The target is dpoa decarboxylase from Enterobacteriaceae, possibly just one domain of it, and the binder is a nanobody of 123 residues.

Target sequence: MLKEDMFINNIHSRNQDRIHVKRVFDDISNKANRGCGLYYEIYQARLMRGIIEHTAKLKNSDANKLISYAASQGYEITEDRYNAAIKAEDECLAEITRAQ

Starting nanobody: QVQLQESGGGLVQAGGSLRLSCAASERIFSSRSIGWFRQAPGREREFLAQIGKSGRLTYYAESVKDRTTISRDNAKNTVYLEMNNLNADDTGIYFCAAARSFLRIEPEEADYWGQGTQVTVSS

In silico complex, binder last:
Amino acid sequence: MLKEDMFINNIHSRNQDRIHVKRVFDDISNKANRGCGLYYEIYQARLMRGIIEHTAKLKNSDANKLISYAASQGYEITEDRYNAAIKAEDECLAEITRAQ
Amino acid sequence: QVQLQESGGGLVQAGGSLRLSCAASERIFSSRSIGWFRQAPGREREFLAQIGKSGRLTYYAESVKDRTTISRDNAKNTVYLEMNNLNADDTGIYFCAAARSFLRIEPEEADYWGQGTQVTVSS
Repeated sequence: MLKEDMFINNIHSRNQDRIHVKRVFDDISNKANRGCGLYYEIYQARLMRGIIEHTAKLKNSDANKLISYAASQGYEITEDRYNAAIKAEDECLAEITRAQ
Repeated sequence: QVQLQESGGGLVQAGGSLRLSCAASERIFSSRSIGWFRQAPGREREFLAQIGKSGRLTYYAESVKDRTTISRDNAKNTVYLEMNNLNADDTGIYFCAAARSFLRIEPEEADYWGQGTQVTVSS
């Protein structure tokens, strides 16, 4: 029984190389983690935004692989969950500002 | 019955602005992403911008994002495309499209298309 291919187009390569979805997810996660401090709400919103922005550069079959991988890591991406994450980020940033 | 209807096209001067409307049935408007494409004669439809059903998730084509805004008015079940600083390359038929996925709409996956509205940019 063959498993589904976990490789997607590498959008940063002129050679149309394939790259494992884990590498793409980890890169986006690392970028989201920089500058979020200890605030999960900020990290989550930035991670989801980064994944969505990346899918805009992929054909939908590859985009679905990345979204499925993110879900397997505990980050289910739907429009409703994205909206909730952005709202939570906004509230978190407002609270940080008030506390300063 | 018409499910998506574009309006607001016509003749526009170079350097000017346009504001197009895509009126949708309530069922389509509340359940789908709505996006705008354009097509010049002899060319494929080109993605311009898209807004999700919640209004928070937007996509813009890189070539136009600096002068383009997509928005939605839930009271009127209408999505708007505003584009500034027009030039002759913006001439074409502008279409709205709807799809269930929150991903960037690929033309072959759109559930519905409007009839299109002509925009002509003159110097």

The site is largely helical, running from the target's Ile52 to Asn83, with loop residues at 58–59 and 76–78. Numbering is sequential along each chain, not by an antibody scheme. All structures and binding outcomes here are computed, and none has been measured.

## Variant 1: position 56

Does R56G leave binding unchanged?

Prediction: No, binding goes up. The binder's Arg56, in CDR2, rests against the target's Asn83, whereas glycine only grazes Tyr82 and Asn83. Shedding a long side chain may let the loop settle more comfortably. R56G is carried forward.

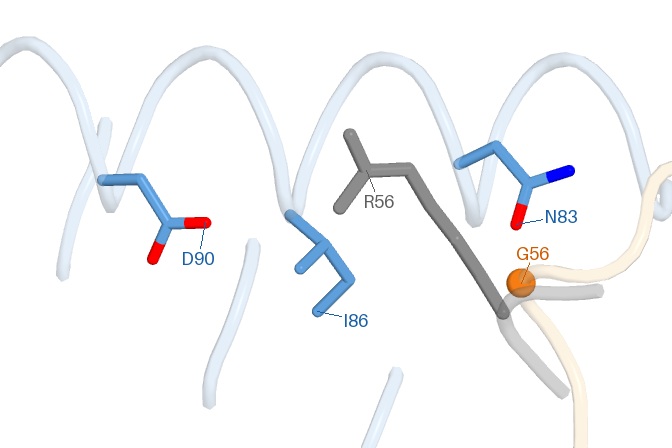
R56G near the target's Asn83, Ile86 and Asp90, with the old side chain gray, the new one orange and target residues blue. Throughout, dashed lines are the polar contacts of just the one model drawn; the text follows the consensus of the predictions, so the two can differ.

## Variant 2: positions 102 and 103

How would you describe the impact of F102W/L103F on binding?

Prediction: Strongly negative, most likely. In CDR3, Phe102 lies against the target's Ile52, Ile77 and Thr78, and Leu103 against Thr55, Asn60 and Ala63. With both enlarged, no reliable binding arrangement emerges, perhaps for lack of room.

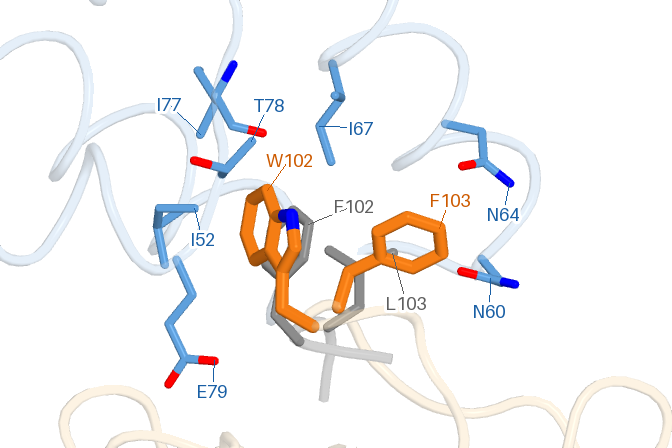
F102W/L103F near the target's Ile52, Asn60, Ile67 and Ile77.

## Variant 3: positions 54 and 109

Would S54G/E109M likely compromise the binder's hold on the target?

Prediction: Yes, it probably would. Gly54 keeps the backbone hydrogen bond to the target's Glu79 but loses serine's close fit against it. Methionine cannot replace the hydrogen bond from Glu109 to the target's Asn60. Either loss could matter.

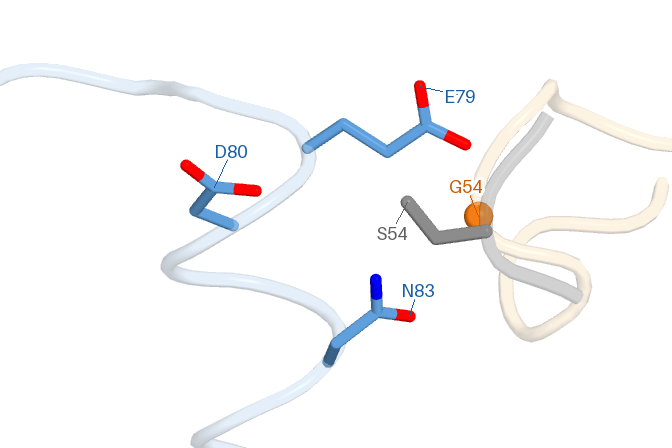
S54G beside the target's Glu79, Asp80 and Asn83.

## Variant 4: position 103

Does L103Y leave binding unchanged?

Prediction: No, binding drops sharply. Leucine fits against the target's Thr55, Asn60 and Ala63, but with tyrosine the complex cannot be modelled with confidence. The ring may be too bulky for the loop as it now sits.

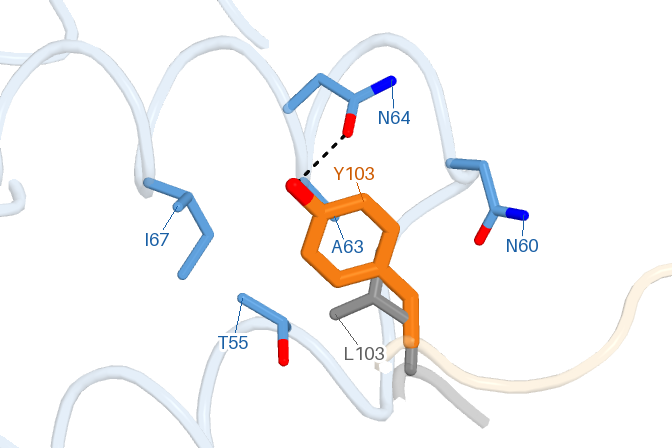
L103Y near the target's Thr55, Asn60, Ala63 and Ile67.

## Variant 5: positions 53 and 106

What impact would K53H/E106Y have on binding?

Prediction: A large negative one, most likely. Lys53 hydrogen-bonds through its backbone to the target's Glu79, and Glu106 bonds to the backbone of the target's Asn60. Replacing both flexible, charged side chains with rings leaves no dependable model, and we cannot separate their effects.

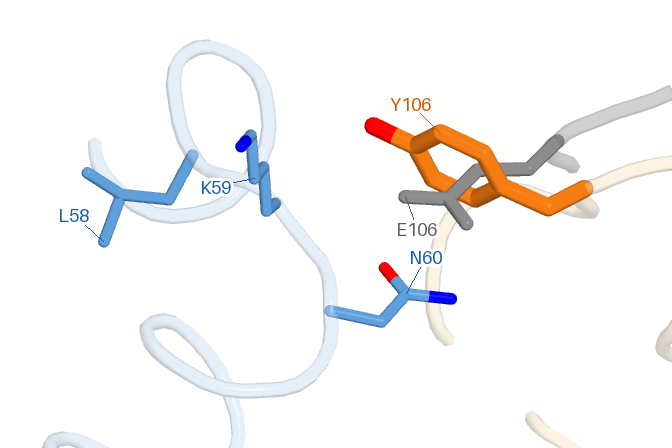
E106Y beside the target's Leu58, Lys59 and Asn60.

## Variant 6: positions 33 and 109

Would S33A/E109D likely loosen the binder's hold?

Prediction: Yes, probably. Position 33, in CDR1, has no lasting target contact before or after. Aspartate keeps the charge of Glu109 but is shorter, and the hydrogen bond to the target's Asn60 disappears. Lost reach is a plausible cause, though untested alone.

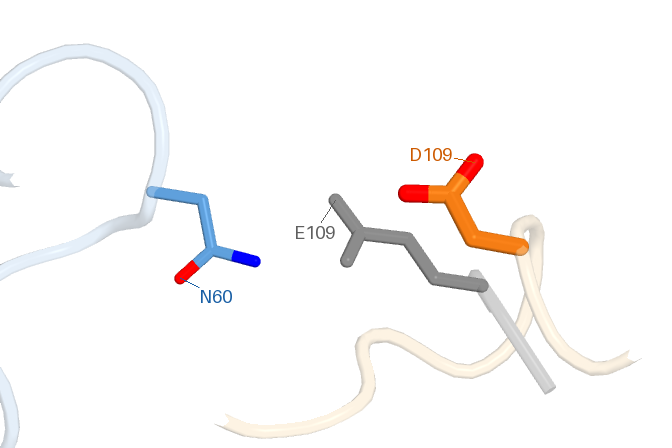
E109D near the target's Asn60.

## Variant 7: positions 54 and 103

Does S54H/L103Y leave binding unchanged?

Prediction: No, it falls steeply. Ser54 nestles against the target's Glu79 and Leu103 against its helix, but the variant finds no convincing placement. L103Y alone already does this, so we learn little about histidine.

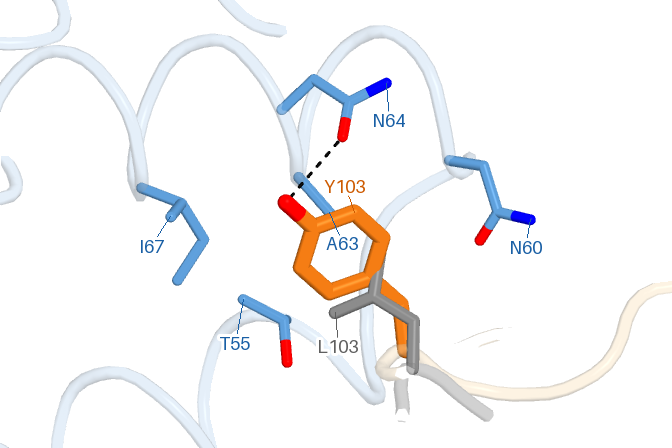
L103Y near the target's Thr55, Asn60, Asn64 and Ile67.

## Variant 8: position 103

How would you describe the impact of L103P?

Prediction: Very negative for binding, most likely. Proline keeps leucine's partners and adds the target's Ile67, while the binder's Glu109 loses its bond to Asn60. These contacts hardly explain so large a drop; proline may strain the loop.

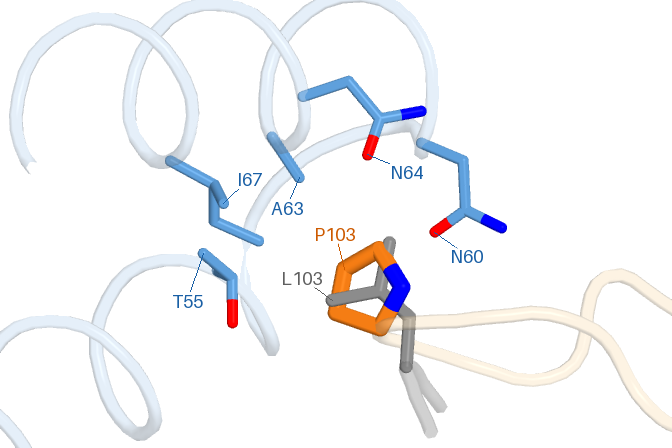
L103P near the target's Thr55, Ala63 and Ile67.

## Variant 9: position 57

Would L57G likely compromise the hold?

Prediction: Yes, and severely. Leu57 in CDR2 sits against the target's Ile52, Glu79 and Tyr82. Glycine leaves nothing to cover that partly hydrophobic patch, and no trustworthy complex is found. This suggests that leucine is an anchor.

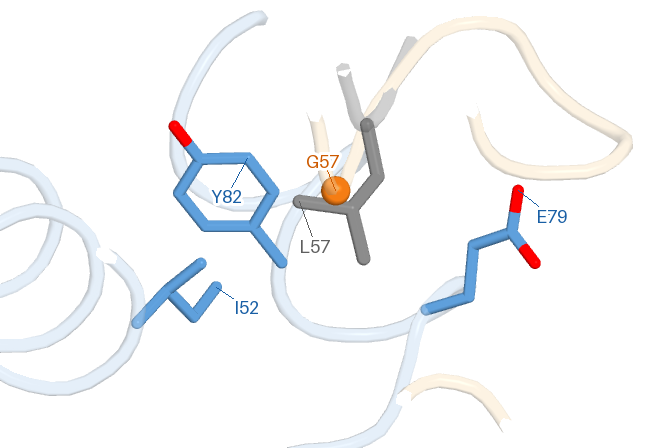
L57G facing the target's Ile52, Glu79 and Tyr82.

## Variant 10: positions 56 and 104

Does G56T/R104Y leave binding unchanged?

Prediction: No, binding goes far down. Thr56 gains a hydrogen bond to the target's Asn83. Arg104 only brushes the target's Ala56 and Asn60, whereas Tyr104 bonds to Asn60 through its backbone. These added contacts do not explain the outcome.

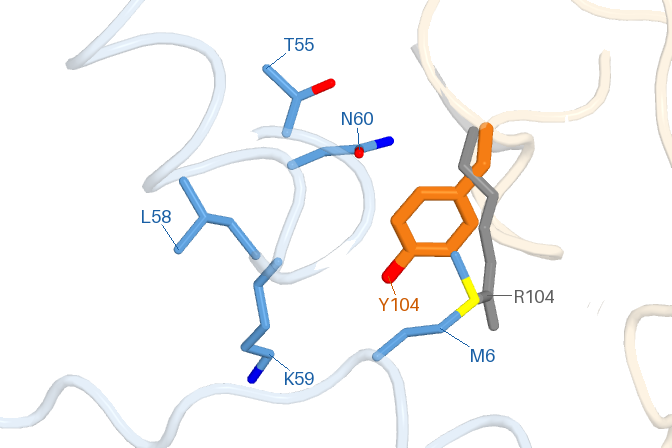
R104Y near the target's Thr55, Leu58 and Asn60, with the old binder laid onto the new pose.

## Variant 11: positions 33 and 102

How would S33A/F102P affect binding?

Prediction: Positively, most likely. Position 33 still makes no stable contact, and Pro102 keeps only Thr78 of phenylalanine's target partners. But the binder shifts: its framework Phe47 meets the target's Asn60, Leu57 reaches Ile77, and Ser54 gains a hydrogen bond to Glu79. Proline may reshape CDR3, though neither mutation is tried alone. Both join the best design so far.

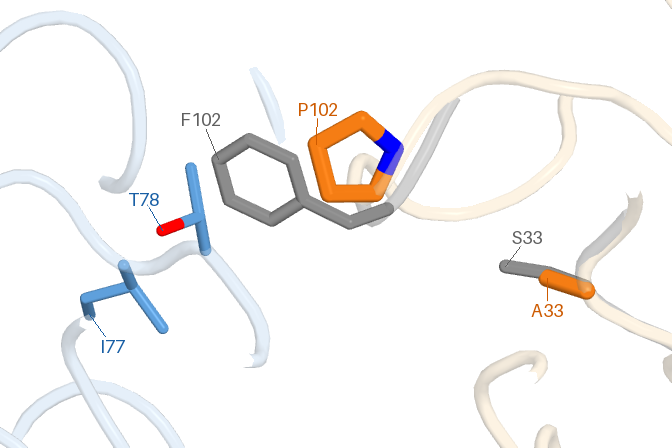
S33A/F102P with the target's Ile77 and Thr78, the old binder laid onto the new pose.

## Variant 12: positions 52 and 53

Would G52D/K53Q likely weaken the hold?

Prediction: Yes, greatly. The binder's Gly52 skims the target's Glu79, to which the Lys53 backbone bonds. The variant has no reliable docked position. Adding a negative charge and removing a positive one beside a glutamate could cause repulsion, and crowding is also possible.

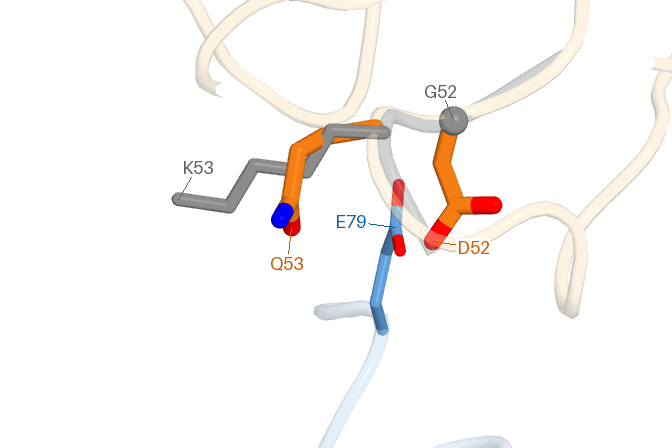
G52D/K53Q near the target's Glu79, with the variant laid onto the earlier pose.

## Variant 13: positions 103 and 104

Does L103M/R104Y leave binding unchanged?

Prediction: No, it drops substantially. Since the shift, Leu103 touches the target's Asn64 and Ile67, while Arg104 hydrogen-bonds to Thr55, Leu58, Asn60 and Asn64. The variant yields no credible complex. Tyrosine probably cannot reproduce arginine's spread of hydrogen-bond donors, although methionine may contribute.

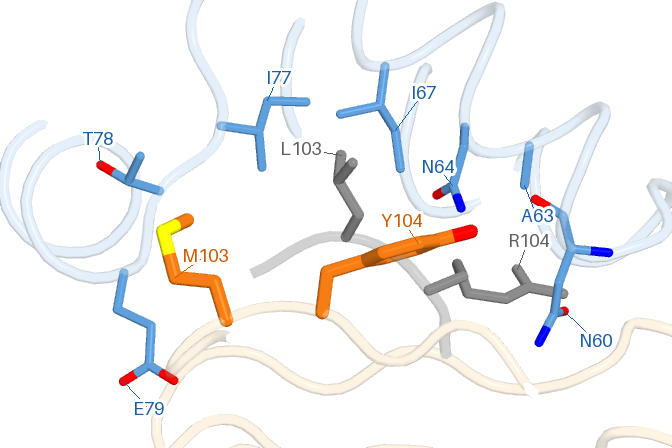
L103M/R104Y near the target's Asn60, Asn64 and Ile67, with the variant laid onto the earlier pose.

## Variant 14: positions 57 and 103

How would you describe the impact of L57I/L103Y on binding?

Prediction: Strongly negative, most likely. Isoleucine, which branches closer to the backbone, loses leucine's contact with the target's Ile52. Tyr103 keeps the target's Ile67 but not Asn64, and the binder's Pro102 parts from Thr78. This variant alone cannot apportion the loss.

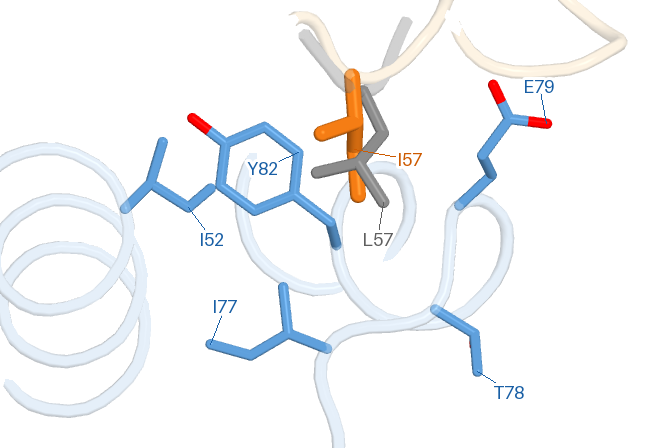
L57I among the target's Ile52, Ile77, Glu79 and Tyr82.

## Variant 15: positions 31 and 103

Would S31T/L103Y likely compromise the hold?

Prediction: Unlikely; the hold would probably tighten. Position 31 in CDR1 has no persistent target contact either way, and Tyr103 again touches the target's Ile67 without Asn64. The contacts do not explain the gain. The shifted binder may have room for a ring it previously could not accommodate, which would point to L57I in variant 14, but S31T could also matter. Both mutations are kept.

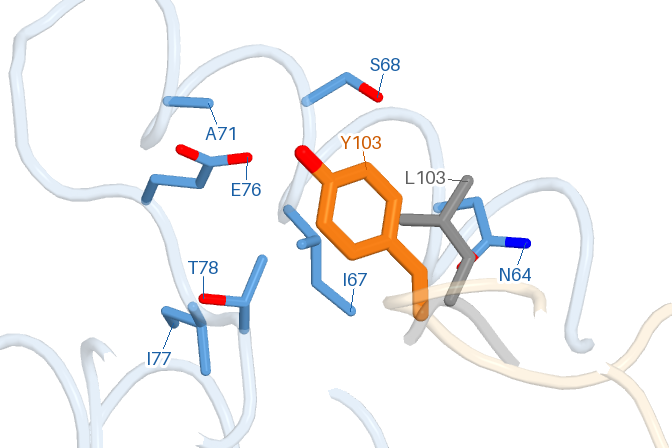
L103Y near the target's Asn64, Ile67, Ala71 and Ile77.

## Variant 16: positions 52 and 103

Does G52A/Y103W leave binding unchanged?

Prediction: No, it falls a long way. Both mutations add bulk, at the binder's Gly52 beside the target's Glu79 and at Tyr103 against Ile67. No dependable complex results, and either could be too large.

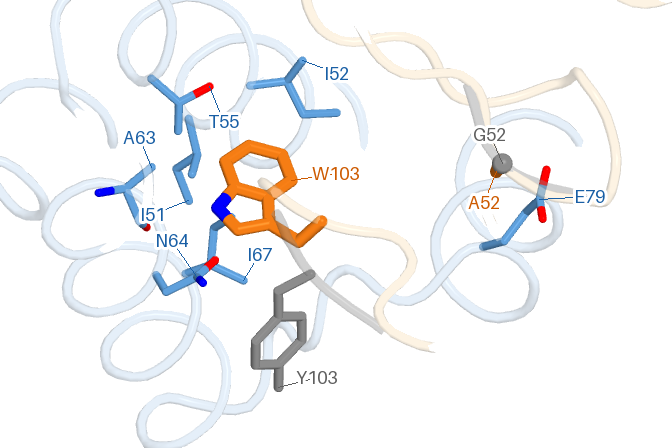
G52A/Y103W near the target's Ile52, Ile67 and Glu79, with the variant laid onto the earlier pose.

## What does this target want?

The best design overall is variant 15, carrying S31T/S33A/R56G/F102P/Y103 in place of Leu103. It is predicted to bind far better than the starting nanobody, with a confidently modelled interface.

Final nanobody: QVQLQESGGGLVQAGGSLRLSCAASERIFSTRAIGWFRQAPGREREFLAQIGKSGGLTYYAESVKDRTTISRDNAKNTVYLEMNNLNADDTGIYFCAAARSPYRIEPEEADYWGQGTQVTVSS

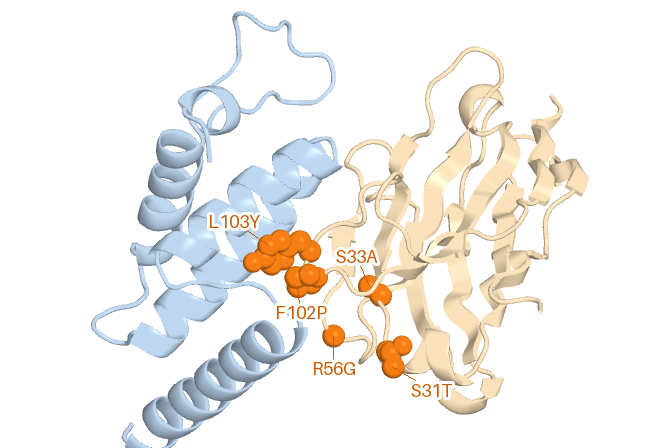
The final complex, with the target pale blue, the binder pale orange and side chains that differ from the start as orange spheres.

In CDR2, the predictions favor a compact turn whose backbone, from Lys53 to Gly56, hydrogen-bonds to the target's Glu79. That means glycine at 52 and 56, and serine at 54, which also bonds to Asn83. Next to this turn they favor hydrophobic cover: Leu57 against the target's Ile52, Ile77 and Tyr82, and Tyr59 against Ile52, Thr55 and Ile67.

In CDR3, they favor Pro102 at the target's Thr78, Tyr103 at Ile67, and the long hydrogen-bond donor Arg104 reaching Thr55, Leu58 and Asn60. The binder's Glu106 adds a bond to Asn64, and its framework Phe47 and Glu62 extend the interface. Tyrosine at 103 is favored only alongside S31T, S33A and F102P.

The predictions argue against removing the Leu57 side chain and, less directly because mutations came in pairs, against isoleucine at 57, any side chain at 52, tyrosine at 104 and tryptophan at 102 or 103. Extra contacts alone do not ensure better predicted binding.